Student: The target is a phage Gp27 family protein from bacteria.

Target sequence: MTDKKTRGRPSKIDLLPEAIRDQLHALLRDKRHTQEDIRAAVNELIDEAGLPDELKISRTGLNRYASRMETLGAK

Starting nanobody: EVQLVESGGGLVKPGGSLRLSCAASGFTVEDYNMAWFRQAPGKEREFVSAIARVGITNYARSVKGRFTISRDNAKNSLYLQMNSLRAEDTAVYYCAASLEPGGYRNPEVYDYWGQGTLVTVSS

All structures and binding effects here are computed rather than measured.

What happens with the nanobody swaps R53Y and G102Y?

Tutor: The design is predicted to bind much more weakly than the start. In CDR2, R53 forms a salt bridge with target D37, which neutral tyrosine cannot replace. In CDR3, G102 grazes target A40 and E44, where a ring may not fit. No reliable pose emerges, so both explanations are inferences.

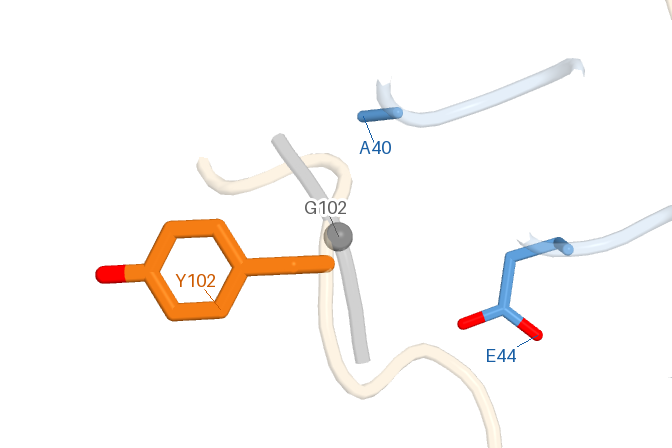
G102Y is overlaid on the earlier pose, with the old residue gray, the new one orange, and target A40 and E44 blue. Only one of the repeated predictions is pictured each time, with dashes for its possible hydrogen bonds; the description keeps to bonds found in a majority of the models.

Student: What about R53P with R105K?

Tutor: A large predicted loss, with no trustworthy pose. Proline gives up the bridge to target D37 and may distort CDR2. In CDR3, R105 pairs with target E44; lysine keeps the charge but has less reach.

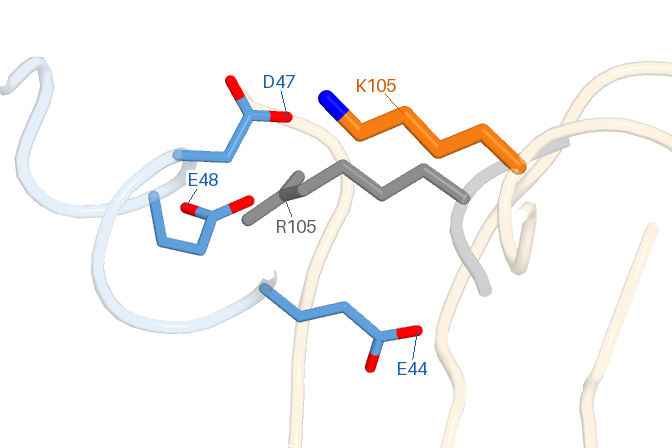
R105K is shown with target E44, D47 and E48.

Student: And Y104W with R105K?

Tutor: This is expected to be a weaker binder. Both original CDR3 residues meet target E44, Y104 by packing and R105 by charge. A bulkier ring or a shorter cation might fit less well, but the new contacts are uncertain.

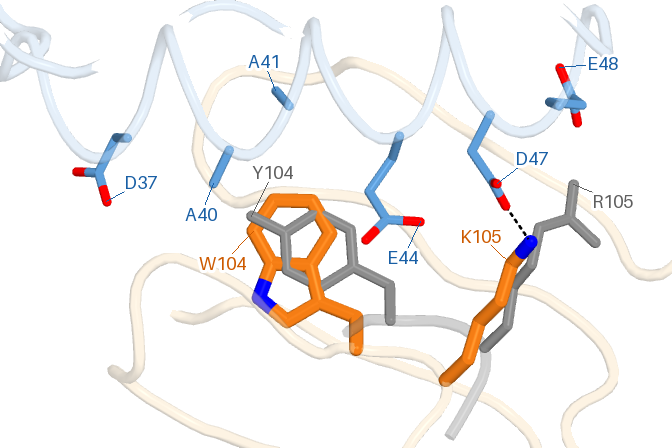
Y104W and R105K appear with target D37, A40, A41, E44, D47 and E48.

Student: What about I56M and G102A?

Tutor: Binding is predicted to be much weaker. In CDR2, I56 nestles against target L27, A41 and L45. Longer, flexible methionine may suit that hydrophobic patch poorly, or alanine may crowd target A40 and E44. The pose is unresolved.

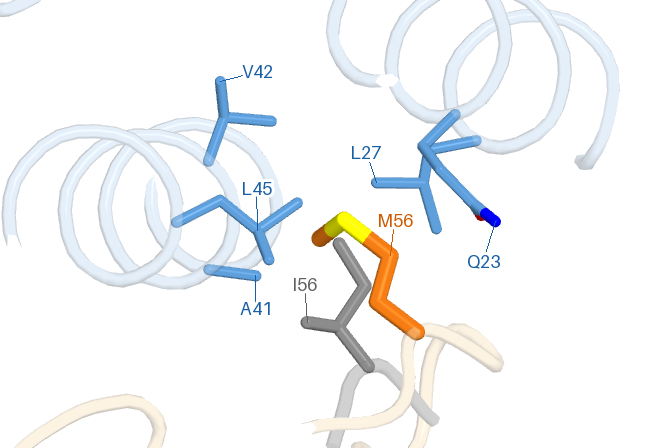
I56M is shown with target Q23, L27, A41, V42 and L45.

Student: How do E30S and Y104F fare?

Tutor: Predicted binding is about unchanged, so the start remains the running best. In CDR1, serine loses only a glancing contact with target R32. F104 still rests against target E44 and makes a backbone hydrogen bond to it, suggesting the tyrosine hydroxyl is dispensable.

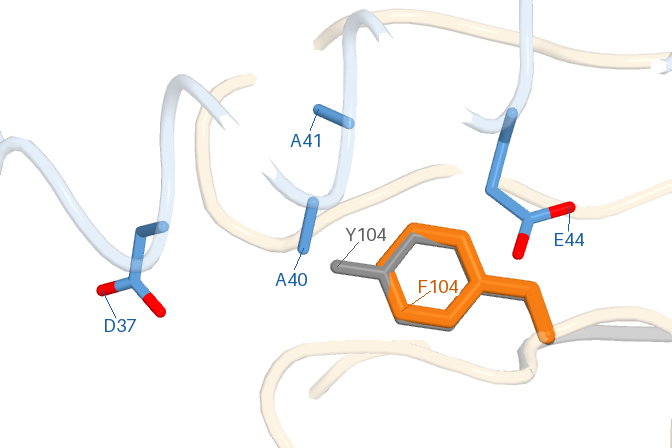
Y104F appears with target D37, A40, A41 and E44.

Student: What do T28S and N58F do?

Tutor: They bring a large predicted gain, and both enter the running best. In CDR2, N58 lies against target E44 alone, whereas F58 also covers A41 and L45. Binder Y104 adds packing and a hydrogen bond to target A41. Position 28 in CDR1 makes no lasting contact either way, so hydrophobic burial by F58 is a plausible cause, though the swaps are not separated.

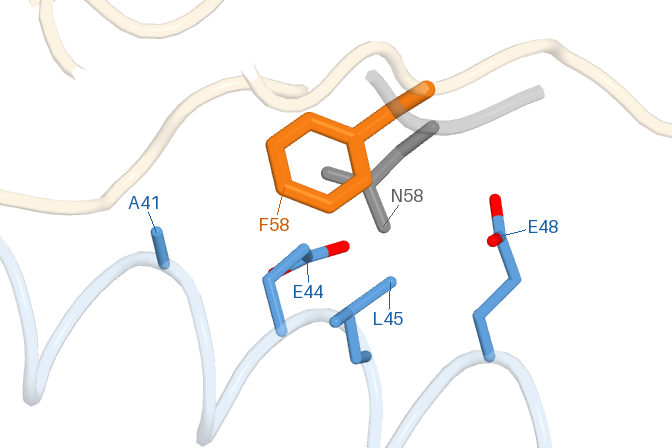
N58F is shown with target A41, E44, L45 and E48.

Student: What about I56V with Y104F?

Tutor: This design is predicted to bind more tightly and becomes the running best. Smaller valine still reaches target L27, A41 and L45. F104 keeps the packing against target A40, A41 and E44 but drops the hydrogen bond to A41's backbone. These contacts do not explain the gain.

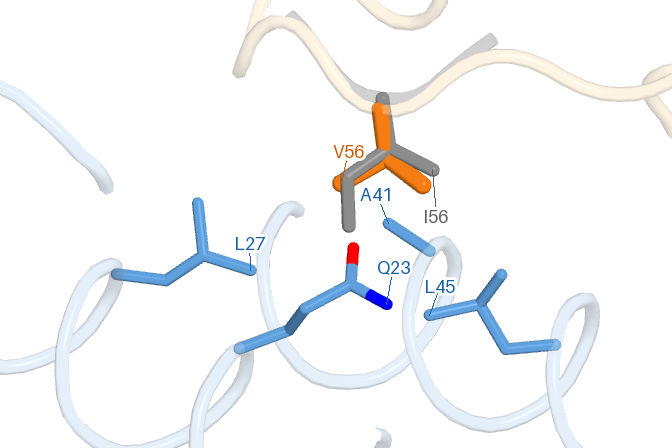
I56V appears with target Q23, L27, A41 and L45.

Student: And R53H with V56W?

Tutor: A large predicted loss, without a dependable pose. Mostly neutral histidine is unlikely to keep the bridge to target D37, and tryptophan may overfill valine's hydrophobic patch.

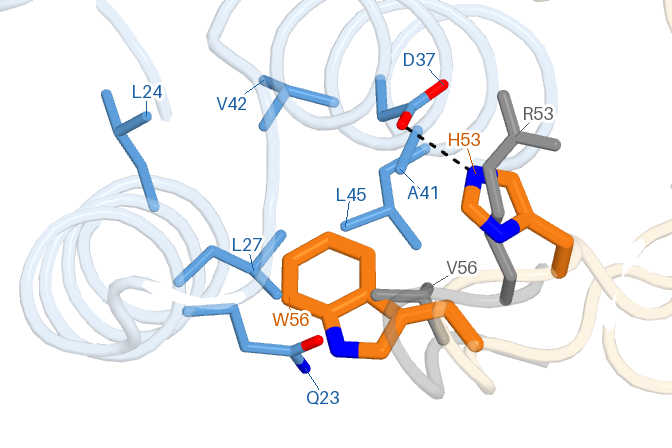
V56W and R53H are shown with target residues including L27, D37, A41 and L45.

Student: R53N and R105S?

Tutor: A much weaker binder is expected. No clear pose emerges, but short, neutral side chains cannot supply R53's salt bridge to target D37, or those R105 now makes to target E44 and E48.

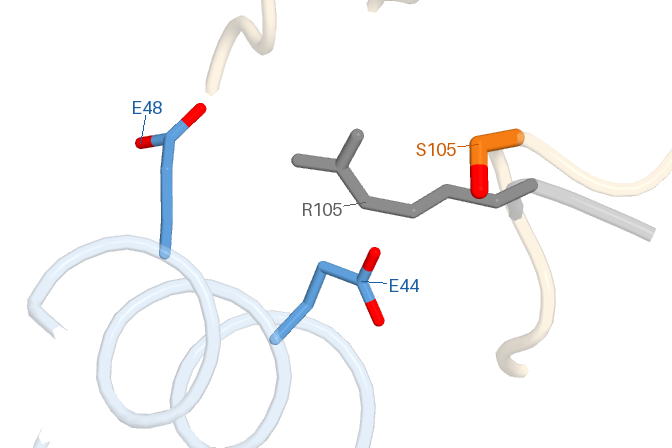
R105S appears with target E44 and E48.

Student: F58V with G102F?

Tutor: It is predicted to bind much more weakly, with its placement uncertain. Valine may cover less of target A41, E44 and L45, while a ring replacing glycine may collide with target A40.

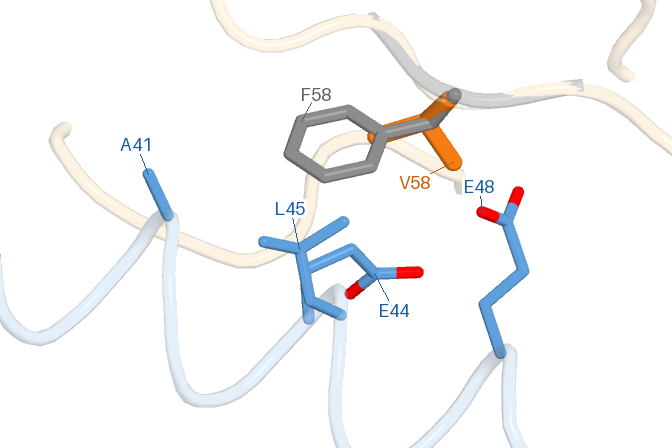
F58V is overlaid on the earlier pose beside target A41, E44, L45 and E48.

Student: How about V54S and T57W?

Tutor: The predicted loss is large and the pose unsettled. In CDR2, V54 sits against target L27, H33 and D37, where serine offers less nonpolar surface. T57 only brushes target L45 and E48, and tryptophan may not fit there.

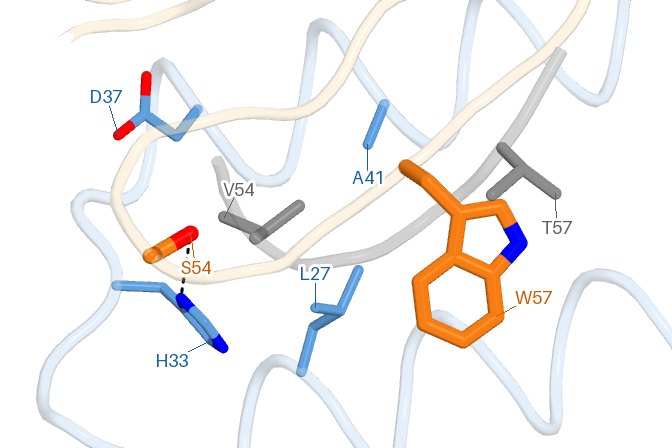
V54S and T57W appear with target L27, H33, D37 and A41.

Student: And A52W with V54Q?

Tutor: Much weaker binding is predicted, with no convincing pose. In CDR2, A52 skims target A41, perhaps leaving little room for tryptophan. Glutamine puts a polar group where valine meets target L27.

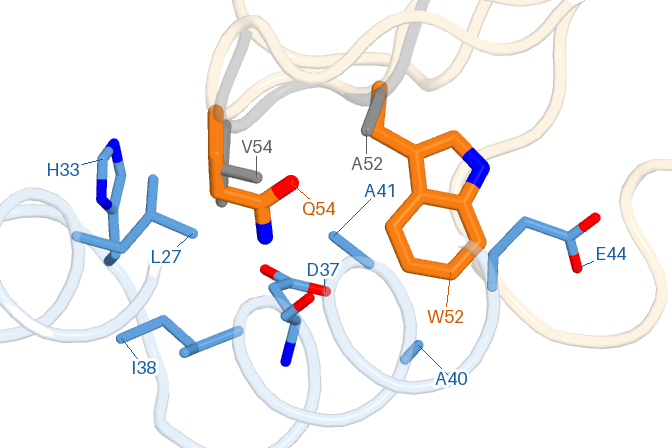
V54Q and A52W are overlaid on the earlier pose with target residues including L27, H33, D37 and A41.

Student: What do V56I and F58N do?

Tutor: Restoring these starting residues gives a large predicted loss. I56 keeps valine's partners, but N58, despite hydrogen bonding to target E44's backbone, leaves A41 and L45. Binder F104 loses target A40 and A41, and R105 loses its bridge to target E48. The ring at 58 may therefore support its neighbours.

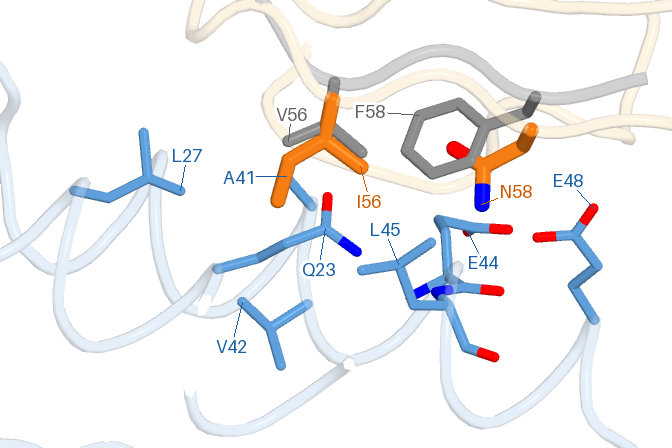
V56I and F58N are shown with target residues including L27, A41, E44 and L45.

Student: V56Y with F58R?

Tutor: This is expected to be a far weaker binder. Both V56 and F58 cover target A41 and L45, where extra bulk and charge may fit badly; the new contacts are unknown.

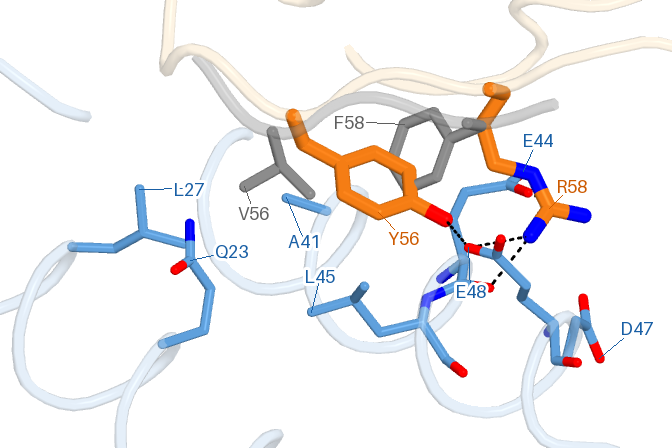
F58R and V56Y appear with target residues including L27, A41, E44 and L45.

Student: And E100S with E108D?

Tutor: A large predicted loss. Neither CDR3 position holds a target contact before or after, yet the pose shifts. R53 trades target D37 for a hydrogen bond to Q23, and V54 moves from target L27 to A19 and Q23. The glutamates may help shape the loop.

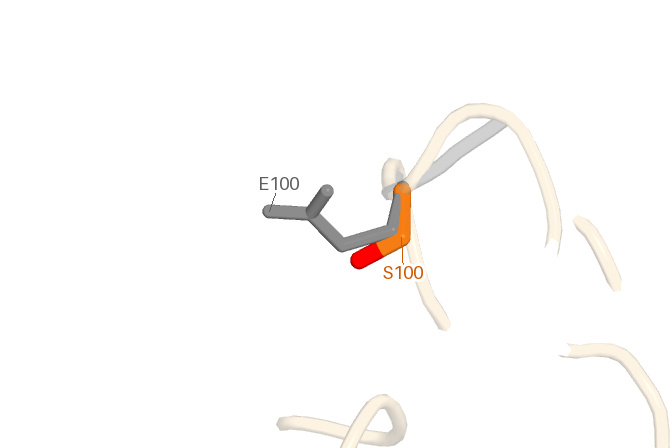
E100S is shown with the old binder overlaid on the new pose.

Student: What about F58W and R105H?

Tutor: The design is predicted to bind much more weakly. Tryptophan keeps phenylalanine's partners and adds target E48. Histidine hydrogen bonds to target E44, but the salt bridges at 105 vanish. V54 also loses target D37, and F104 loses target A41. Either the missing charge or the larger ring could be responsible.

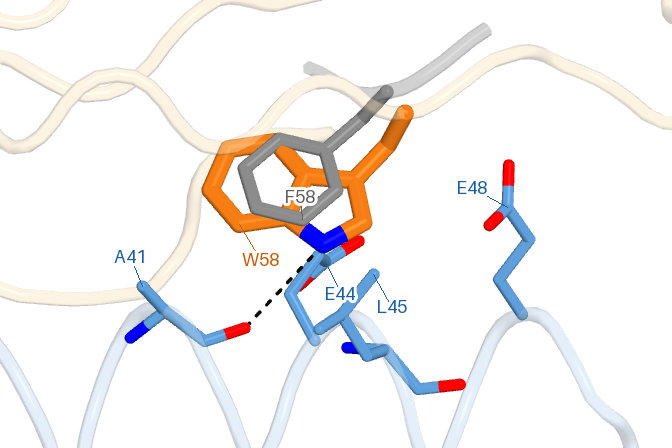
F58W appears with target A41, E44, L45 and E48.

Student: R53Y with R105S?

Tutor: Predicted binding falls sharply, and no pose is reliable. Losing the arginines that pair with target D37, E44 and E48 is the likely reason.

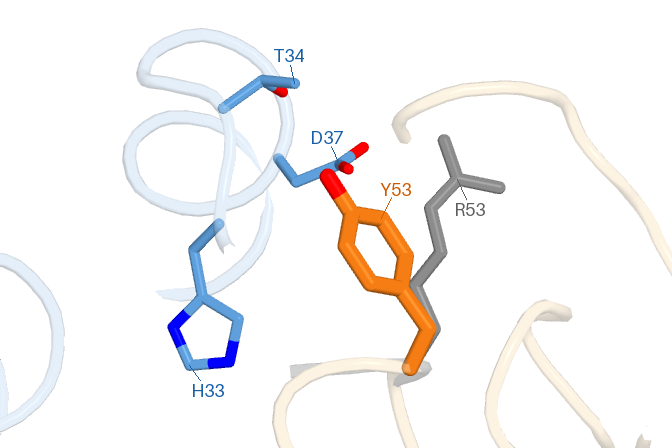
R53Y is overlaid on the earlier pose beside target H33, T34 and D37.

Student: And R53F with F104E?

Tutor: A much weaker binder is expected, its pose unclear. Phenylalanine cannot form the bridge to target D37, and glutamate replaces a packing ring with a charge that target E44 may repel.

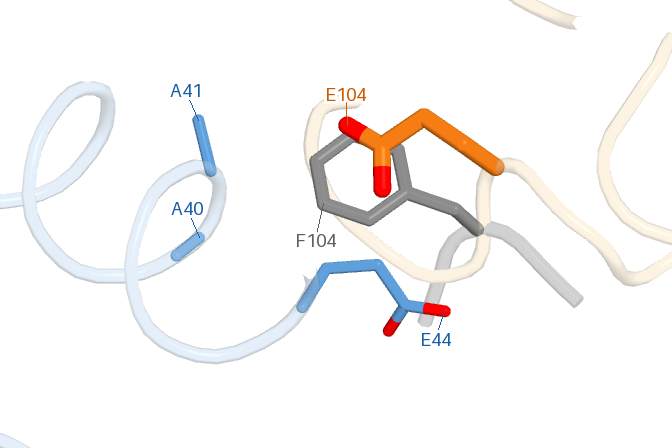
F104E is shown with target A40, A41 and E44.

Student: Which design is best overall?

Tutor: The one carrying T28S, I56V, N58F and Y104F. It is predicted to bind much more tightly than the start, with moderate confidence in its interface.

Final sequence: EVQLVESGGGLVKPGGSLRLSCAASGFSVEDYNMAWFRQAPGKEREFVSAIARVGVTFYARSVKGRFTISRDNAKNSLYLQMNSLRAEDTAVYYCAASLEPGGFRNPEVYDYWGQGTLVTVSS

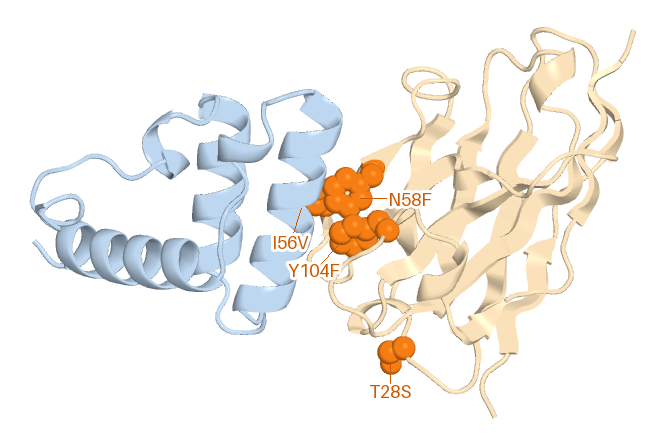
The final complex shows the target in pale blue, the binder in pale orange and the changed side chains as orange spheres.

Student: What does this target want from a binder?

Tutor: The predictions favor a hydrophobic centre flanked by positive charges. Compact V54 and V56 and aromatic F58 and F104 cover the target around L27, A40, A41 and L45. Binder R53 pairs with target D37, R105 with target E44 and E48, and framework K64 with target E48. Binder P101 rests on target E36, and Y59 makes a backbone hydrogen bond to target E48.

Since swaps come in pairs, individual roles are inferred. Still, the predictions disfavor replacing the arginines, putting polar or oversized residues in the centre, enlarging binder A52, T57 or G102, and changing binder E100 and E108 together.